# Fitting an antibody Fv to a small DUF2283 domain

## The target and its site

The target was a DUF2283 domain-containing protein from the Asgard group, a small fold belonging to a family named only as a domain of unknown function. The binder was an antibody Fv, with one heavy-chain domain (VH) and one light-chain domain (VL). Every structure and every binding effect described here was predicted by computation; nothing was measured.

Target sequence: MNISYDRVADALYIKFSNENIAESDEISDGIILDYNKDGKIIGIEILNYSKRNIDLNKLIMLHEEEIVAEVAVCR

Starting Fv: VH: EVQLVQSGAEVKKPGESLRISCKGSGYKFNDHLVEWVRQMPGKGLEWMGDINASISDTNYSPSFQGHVTISADKSISTAYLQWSSLKASDTAMYYCARFGSSELPAFDYWGQGTLVTVSS VL: DIVMTQTPLSLPVTPGEPASISCKSSQSLLYSKSGKNYLTWYLQKPGQSPQLLIYWASNRASGVPDRFSGSGSGTDFTLKISRVEAEDVGVYYCQNGLNEPLTFGQGTKLEIK

In silico complex, binder last:
Amino acid sequence: MNISYDRVADALYIKFSNENIAESDEISDGIILDYNKDGKIIGIEILNYSKRNIDLNKLIMLHEEEIVAEVAVCR
Amino acid sequence: EVQLVQSGAEVKKPGESLRISCKGSGYKFNDHLVEWVRQMPGKGLEWMGDINASISDTNYSPSFQGHVTISADKSISTAYLQWSSLKASDTAMYYCARFGSSELPAFDYWGQGTLVTVSS
Amino acid sequence: DIVMTQTPLSLPVTPGEPASISCKSSQSLLYSKSGKNYLTWYLQKPGQSPQLLIYWASNRASGVPDRFSGSGSGTDFTLKISRVEAEDVGVYYCQNGLNEPLTFGQGTKLEIK
Repeated sequence: MNISYDRVADALYIKFSNENIAESDEISDGIILDYNKDGKIIGIEILNYSKRNIDLNKLIMLHEEEIVAEVAVCR
Repeated sequence: EVQLVQSGAEVKKPGESLRISCKGSGYKFNDHLVEWVRQMPGKGLEWMGDINASISDTNYSPSFQGHVTISADKSISTAYLQWSSLKASDTAMYYCARFGSSELPAFDYWGQGTLVTVSS
Repeated sequence: DIVMTQTPLSLPVTPGEPASISCKSSQSLLYSKSGKNYLTWYLQKPGQSPQLLIYWASNRASGVPDRFSGSGSGTDFTLKISRVEAEDVGVYYCQNGLNEPLTFGQGTKLEIK
């Protein structure tokens, strides 16, 4: 799992796999899931990151499916 | 009061290792990138790289990639700049700085600097 | 890498007179999605750490006197001091904040003559 932050775009990216993105879906305002060709989630994009109250210490301890669930309830 | 306090001046010989530190206080350390900037004697400012301590994400200037290591210990609000083998050309003042935010995209607070002298 | 070019490199001024410093970038610093120019100005006074003056080309940082103003867009930027004071001496740097590496200009040394 790799996490990066884009300071100009104010976007956090959580990468689970090096696979190519086949499809992306915005599951809530500014929360985007990236999928491979098989429909497996391979990344999460979090826009307006600095304006959210996301606990990264908690997220880095979780498995992929737990991270998706945790981020999906963040507003 | 936001402060960045750097470790003291160092006098070293070529080939020695060194780690210098930058401790942040008066703000949420993990909410801001820590930037490293070199200033060679009588010269301008050079961006070396930075770290997001909350995710351990580092970025290096190509000029410094492989020559220095940037790290952090978020439990003590401290960032580090490290050489495994110093060169005489590493003689410089080294600053740390805080990146403000996406709404203040600049180095808004700076440490006092750490003078590193490398001579045989 | 974005090359930042400052002119002049040395700027002797008489107290009370205006000063102007040019900074040109080798690539546009305009971020199209926000319309902001990611150009920053710093002042390094003699024997001191650098201090932030201007961000987003024209926004004064907290505590910076209004005699300092920034302007420009794209690749051409200017820092102006309307009336130079003795405390303004030092080296002025522009910086690219759009793309890593976050390169600085070579500096402009402002001196009282």

Residues are numbered sequentially along each chain as shown, not by an antibody scheme. The site on the target combined three surfaces: strand residues I3, S4, Y5, D10 and L12; a loop formed by R7, V8 and A9; and helix residues Y49, K51, L56 and N57. In the starting model, target R7 was ringed by acids, with salt bridges to VH E35, VH D50 and VL E100, while VH F99 lay against it. VL Y31 and Y38 covered target V8, VH I55 sat on I3, S4 and L56, and VH S102 hydrogen-bonded to D10 and S50.

## CDR-L3 and CDR-H1 over the target loop

The first design changed L to R at VL position 98, in CDR-L3, where the leucine made only slight contact with target V8. In our computational screen, this substitution was predicted to leave binding essentially unchanged, so the starting Fv remained the current lead. The arginine touched V8 just as lightly. A position with so little contact probably had little to lose or gain from a new charge.

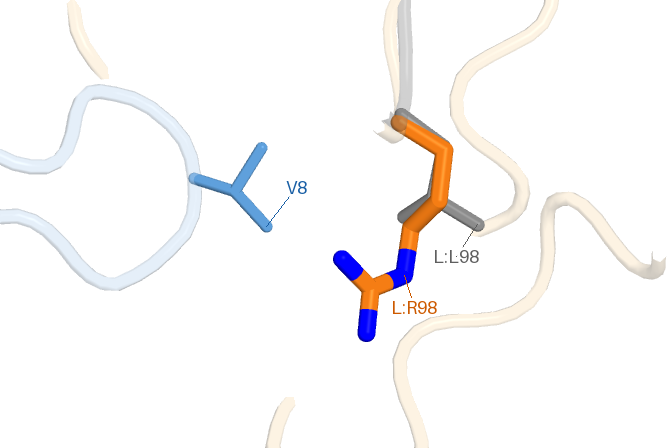
Close-up of L to R at VL position 98, with the old side chain in gray, the new one in orange and target residue V8 in blue. Each close-up shows one of several predicted models, with close polar atoms joined by dashes; only those that persist from model to model count as bonds in the text.

The next design changed L to I at VH position 33, in CDR-H1, where the leucine brushed target Y5 and R7. The model suggested that this substitution left affinity for the target higher than before, and it became the current lead. Isoleucine touched the same two residues just as lightly, while nearby VH I55 now also rested on target L12. That extra nonpolar contact may have contributed, but the change at position 33 itself explains little.

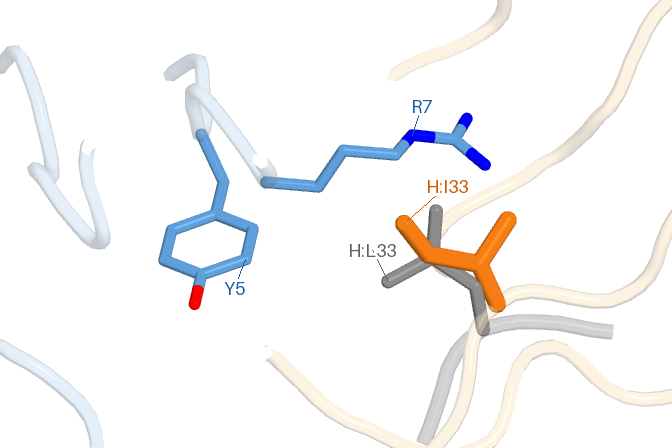
Close-up of L to I at VH position 33, with target residues Y5 and R7.

## The pocket around target R7

Four substitutions came together in the following design: S to T at VH position 54, F to R at VH position 99, Y to A at VL position 38, and L to I at VL position 102. In the lead, VH S54 touched L56 lightly, VH F99 lay against R7, VL Y38 covered V8, and VL L102 grazed R7. Versus the current lead, the combination was predicted to bind far worse, and it was dropped. The model could not place this variant reliably, so no new contacts can be read from it. An arginine at position 99 would put like charge beside target R7, a plausible source of trouble, but the four changes cannot be separated.

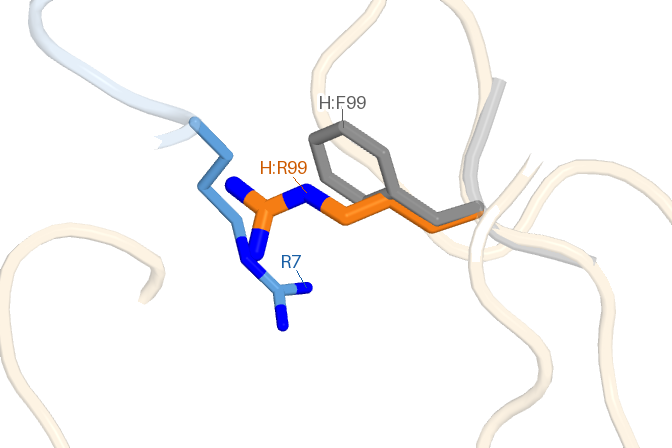
Close-up of F to R at VH position 99, the variant laid onto the earlier design's pose, with target residue R7.

Another design changed E to L at VL position 100, in CDR-L3, where the glutamate formed a salt bridge with target R7. This substitution, compared with the current lead, was predicted to preserve affinity for the target, and the lead stayed as it was. The leucine held no lasting contact with the target, and VH I55 no longer reached L12. VH E35 and D50 still offered negative charge to R7, which may be why losing one acid cost so little.

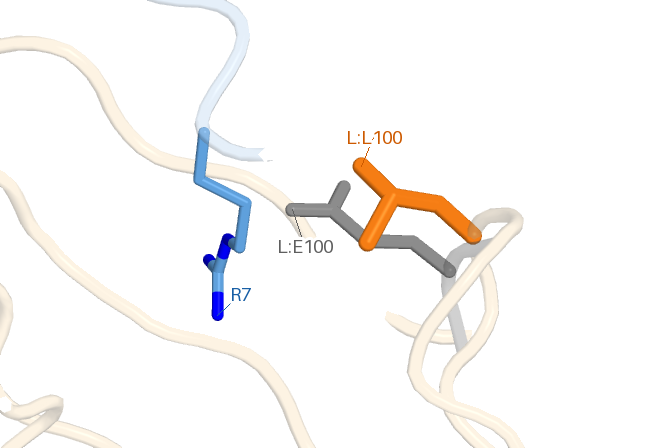
Close-up of E to L at VL position 100, with target residue R7.

A second group of four followed: I to K at VH position 33, S to D at VH position 102, Y to S at VL position 31, and G to M at VL position 97. In the lead, VH I33 brushed Y5 and R7, VH S102 sat against D10, VL Y31 covered V8, and VL G97 touched V8 slightly. The four substitutions were predicted to leave the Fv a much weaker binder, and none was kept. The predicted pose was again too uncertain to interpret. Two of the changes set like charges near each other, lysine near target R7 and aspartate near target D10, but which one did the harm, if either, cannot be told.

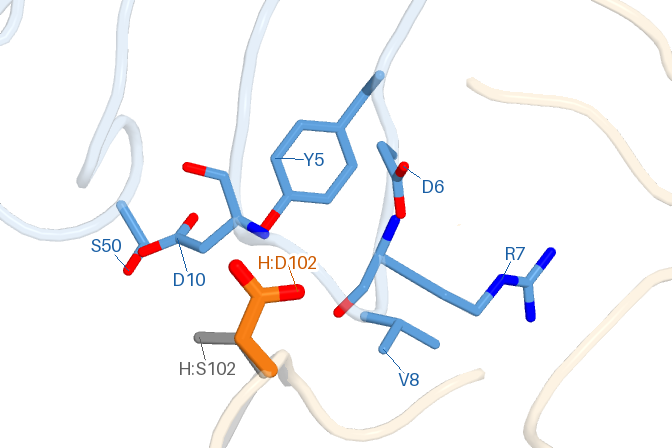
Close-up of S to D at VH position 102, the variant laid onto the earlier design's pose, with target residues Y5, D6, R7, V8, D10 and S50.

The next design tested VH position 99 alone, changing F to L in CDR-H3. The phenylalanine lay against target R7. Relative to the current lead, this substitution was likely strongly detrimental to binding the target, by the model's estimate, and the phenylalanine stayed. No reliable pose emerged for the leucine variant. Leucine is nonpolar, as phenylalanine is, but has no aromatic ring, which suggests that the ring's favorable interaction with a positive charge mattered here.

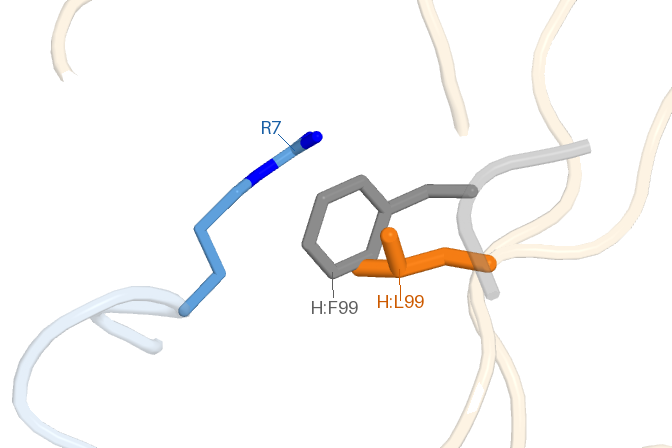
Close-up of F to L at VH position 99, with target residue R7.

## CDR-L1 on V8, CDR-H2 on the strand

Attention then moved to VL position 38, in CDR-L1, where Y was changed to R. The tyrosine covered target V8. In our computational screen, this substitution was predicted to weaken binding, and the tyrosine was retained. The arginine still lay against V8, but VH I55 lost its contact with L12. Contact with V8 was therefore not enough by itself; the loss of an aromatic side chain is one possible reason.

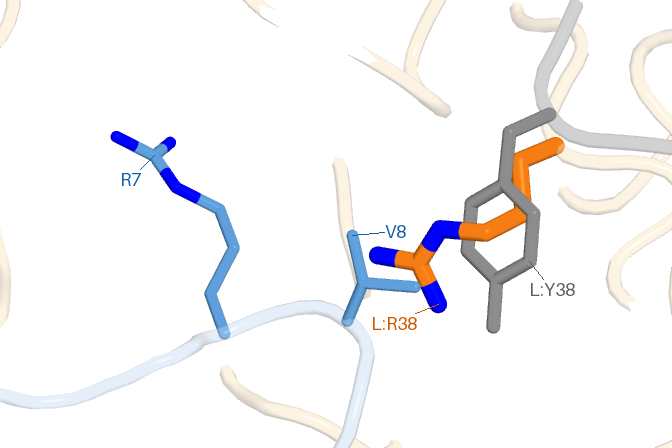
Close-up of Y to R at VL position 38, with target residues R7 and V8.

The following design changed D to E at VH position 57, in CDR-H2, where the aspartate sat against target S4. The model suggested that this substitution left affinity for the target higher than before, so E57 was carried forward in a new lead. The glutamate kept its contact with S4 and added a hydrogen bond from its side chain to the backbone of target Y5. Glutamate carries the same charge on a longer side chain, and that extra reach probably made the new bond possible.

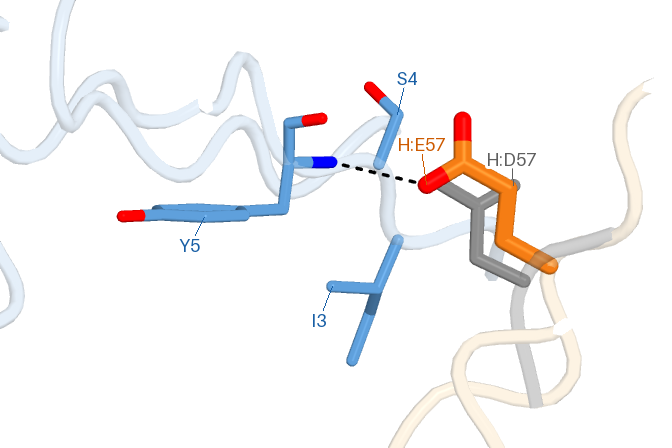
Close-up of D to E at VH position 57, with target residues I3, S4 and Y5.

VL position 31, also in CDR-L1, was tried next with Y changed to R. The tyrosine rested on target V8 and A9. Versus the current lead, this design was predicted to bind about equally well, and the lead was unchanged. The arginine covered the same two residues, and VH I33 settled more firmly against R7. The long aliphatic part of arginine can cover small nonpolar residues, which may be why the swap was tolerated.

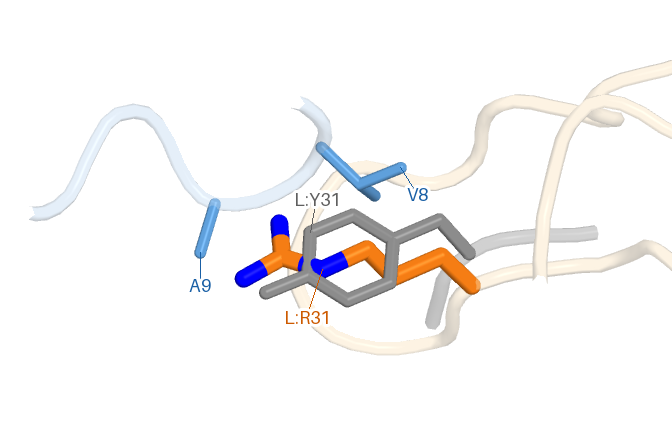
Close-up of Y to R at VL position 31, with target residues V8 and A9.

A return to VL position 38 changed Y to L, again replacing the tyrosine that covered target V8. This substitution, compared with the current lead, was predicted to reduce affinity for the target, and it was set aside. The leucine still sat on V8, but surrounding contacts shifted: VH I33 gained R7, VH S102 moved from D10 to V8, and VL Y31 lost A9. Leucine brings no charge, so charge cannot be the whole problem at this position; like arginine, though, it lacks the aromatic ring.

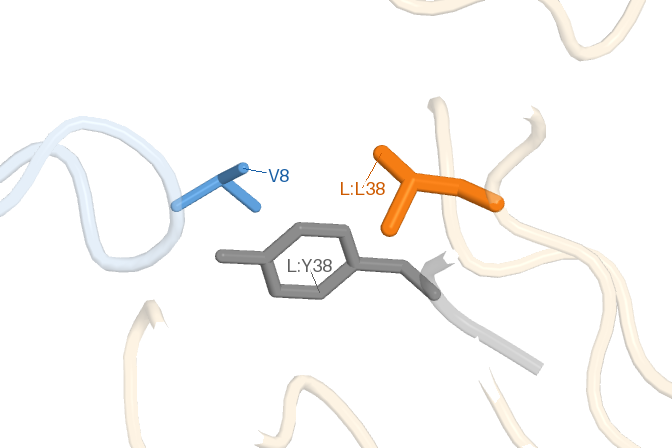
Close-up of Y to L at VL position 38, with target residue V8.

## Acids, CDR-H2 and the strand at Y5

Another set of four combined D to G at VH position 50, S to D at VH position 102, Y to M at VL position 38, and L to T at VL position 102. In the lead, VH D50 formed a salt bridge with R7, VH S102 lay against D10, VL Y38 covered V8, and VL L102 grazed R7. The combination was predicted to leave the Fv a much weaker binder, and the lead stood. No trustworthy pose was available. Glycine cannot supply the charge that D50 offered to R7, which is a likely part of the loss, though the others may share it.

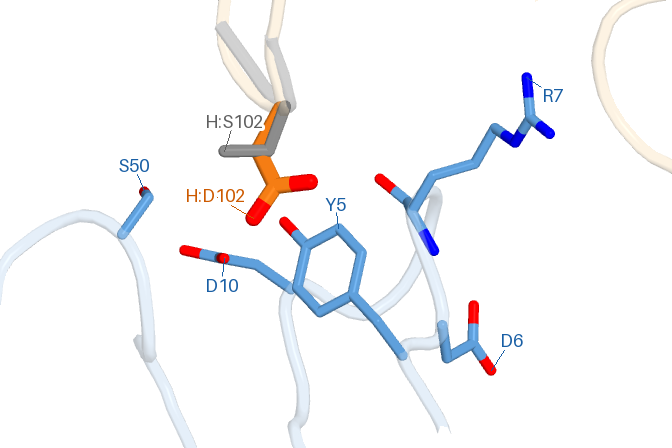
Close-up of S to D at VH position 102, the variant laid onto the earlier design's pose, with target residues Y5, D6, R7, D10 and S50.

The next design changed N to F at VH position 52, in CDR-H2, where the asparagine made slight contact with target Y5. Relative to the current lead, this substitution was likely beneficial for binding the target, according to the model, and F52 joined the lead. The phenylalanine lay squarely against Y5. A larger, aromatic side chain facing a tyrosine would be expected to bury more nonpolar surface than asparagine could.

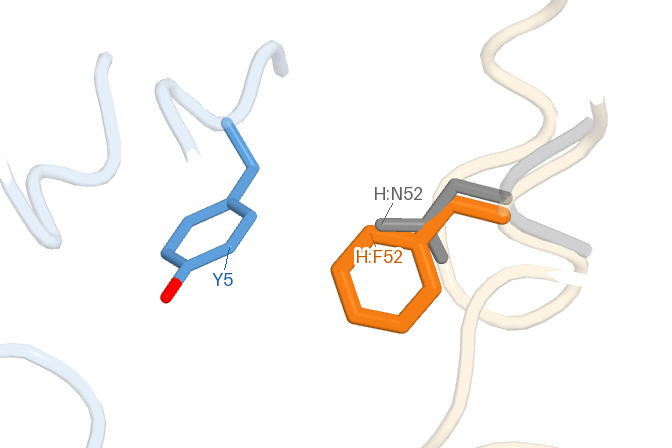
Close-up of N to F at VH position 52, with target residue Y5.

## The VL edge and the helix beyond CDR-H2

VL position 31 came up again, this time with Y changed to H. The tyrosine rested on target V8 and A9. In our computational screen, this substitution was predicted to leave binding essentially unchanged, and the tyrosine stayed. The histidine kept V8 but not A9. Elsewhere, VH I33 gained Y5 and VH I55 gained L12, while VH S102 lost its hydrogen bond to S50. These gains and losses may roughly have cancelled.

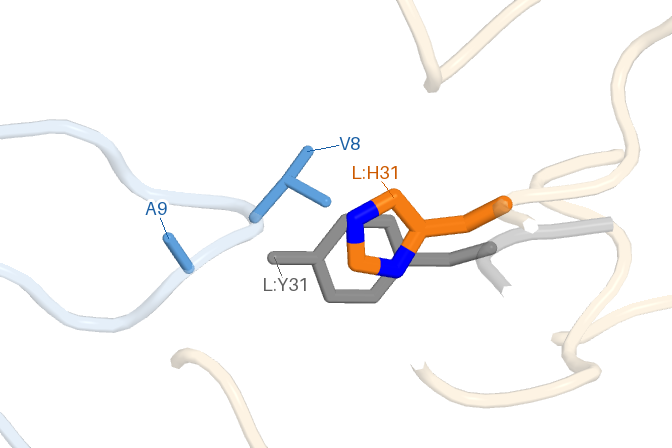
Close-up of Y to H at VL position 31, with target residues V8 and A9.

A further design changed G to S at VL position 97, in CDR-L3, where the glycine made faint contact with target V8. The model suggested that this substitution left affinity for the target about where it was, and the lead did not change. The serine's contact with V8 was just as faint, so a small polar side chain at this edge seemingly had little to act on.

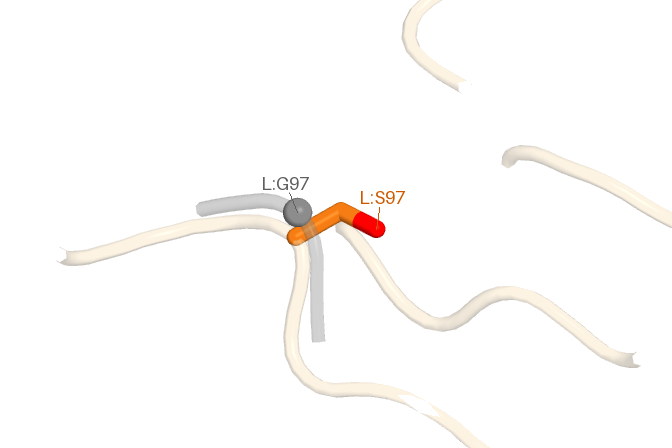
Close-up of G to S at VL position 97, with no target residue close enough to be drawn.

Four substitutions were then combined: N to T at VH position 30, S to Q at VH position 54, F to Y at VH position 99, and Y to R at VL position 31. VH N30 had no lasting target contact, VH S54 touched L56 slightly, VH F99 lay against R7, and VL Y31 rested on V8 and A9. Versus the current lead, the combination was predicted to bind better, and all four changes were carried forward. Q54 now hydrogen-bonded to target Y49 and lay against both Y49 and L56. Y99 kept its place on R7, R31 kept V8 but not A9, and T30 still touched nothing. VH I55 gained L12, and VH S102 lost its bond to S50. The longer, polar Q54 offers the clearest new contact, but the gain belongs to the group.

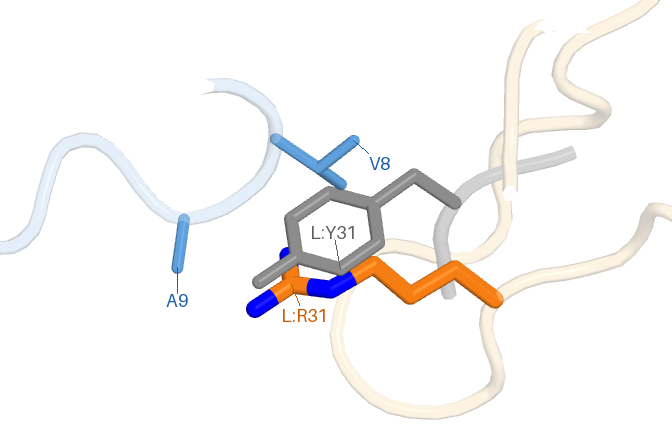
Close-up of Y to R at VL position 31, with target residues V8 and A9.

The next design changed Y to K at VL position 38, where the tyrosine still covered target V8. This substitution, compared with the current lead, was predicted to reduce affinity for the target sharply, and the tyrosine stayed. The lysine made only glancing contact with V8, consistent with a flexible, charged side chain being a poor substitute for an aromatic one beside valine.

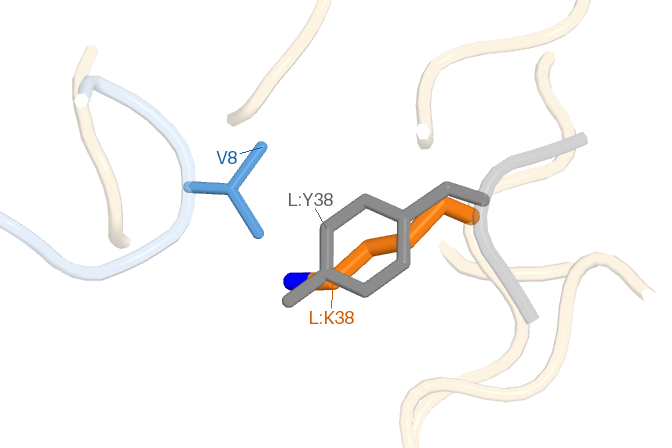
Close-up of Y to K at VL position 38, with target residue V8.

That left the lead with T30, I33, F52, Q54, E57 and Y99 in VH and R31 in VL as the best design overall. It was predicted to bind far better than the starting Fv, with moderate confidence in its modelled interface.

Final Fv: VH: EVQLVQSGAEVKKPGESLRISCKGSGYKFTDHIVEWVRQMPGKGLEWMGDIFAQISETNYSPSFQGHVTISADKSISTAYLQWSSLKASDTAMYYCARYGSSELPAFDYWGQGTLVTVSS VL: DIVMTQTPLSLPVTPGEPASISCKSSQSLLRSKSGKNYLTWYLQKPGQSPQLLIYWASNRASGVPDRFSGSGSGTDFTLKISRVEAEDVGVYYCQNGLNEPLTFGQGTKLEIK

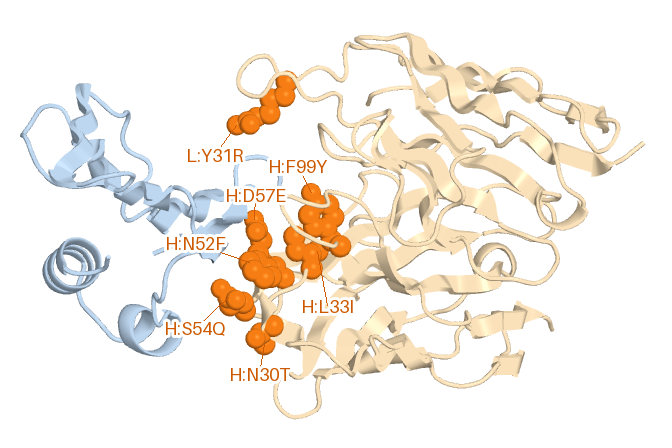
The whole final complex, with the target in pale blue, the binder in pale orange and the side chains that differ from the start as orange spheres.

## What this target wants from a binder

The predictions favor negative charge and an aromatic ring around target R7. VH E35 and D50 supplied charge in the final model; E35 was never varied, and D50 was lost only within a failing group. VL E100 also bridged R7, yet appeared dispensable when replaced alone. At VH position 99, phenylalanine served well and tyrosine was accepted within a successful group, whereas leucine alone was predicted to be very costly. Arginine there, and lysine at VH position 33, appeared only in failing groups, but added positive charge near R7 is best avoided.

On the strand, the predictions favor an aromatic side chain at VH position 52 against Y5 and glutamate at position 57 to reach the Y5 backbone. Isoleucine at position 33 was preferred to leucine, for reasons the contacts barely show. VH I55, never varied, gave a nonpolar contact with I3, L12 and L56. Glutamine at position 54 looks promising for reaching Y49 on the helix, though it was tested only in company.

Over V8, VL position 38 calls for tyrosine: arginine, leucine and lysine were each predicted to be worse, and alanine and methionine appeared only in failing groups. Position 31 is more forgiving, taking arginine or histidine without clear loss, while serine there was tried only in a failing group. Near target D10, the small, neutral VH S102 is the safer choice, since both groups carrying aspartate there did far worse, though neither isolates it. Single changes at VL positions 97 and 98 did little, so the predictions favor spending effort elsewhere.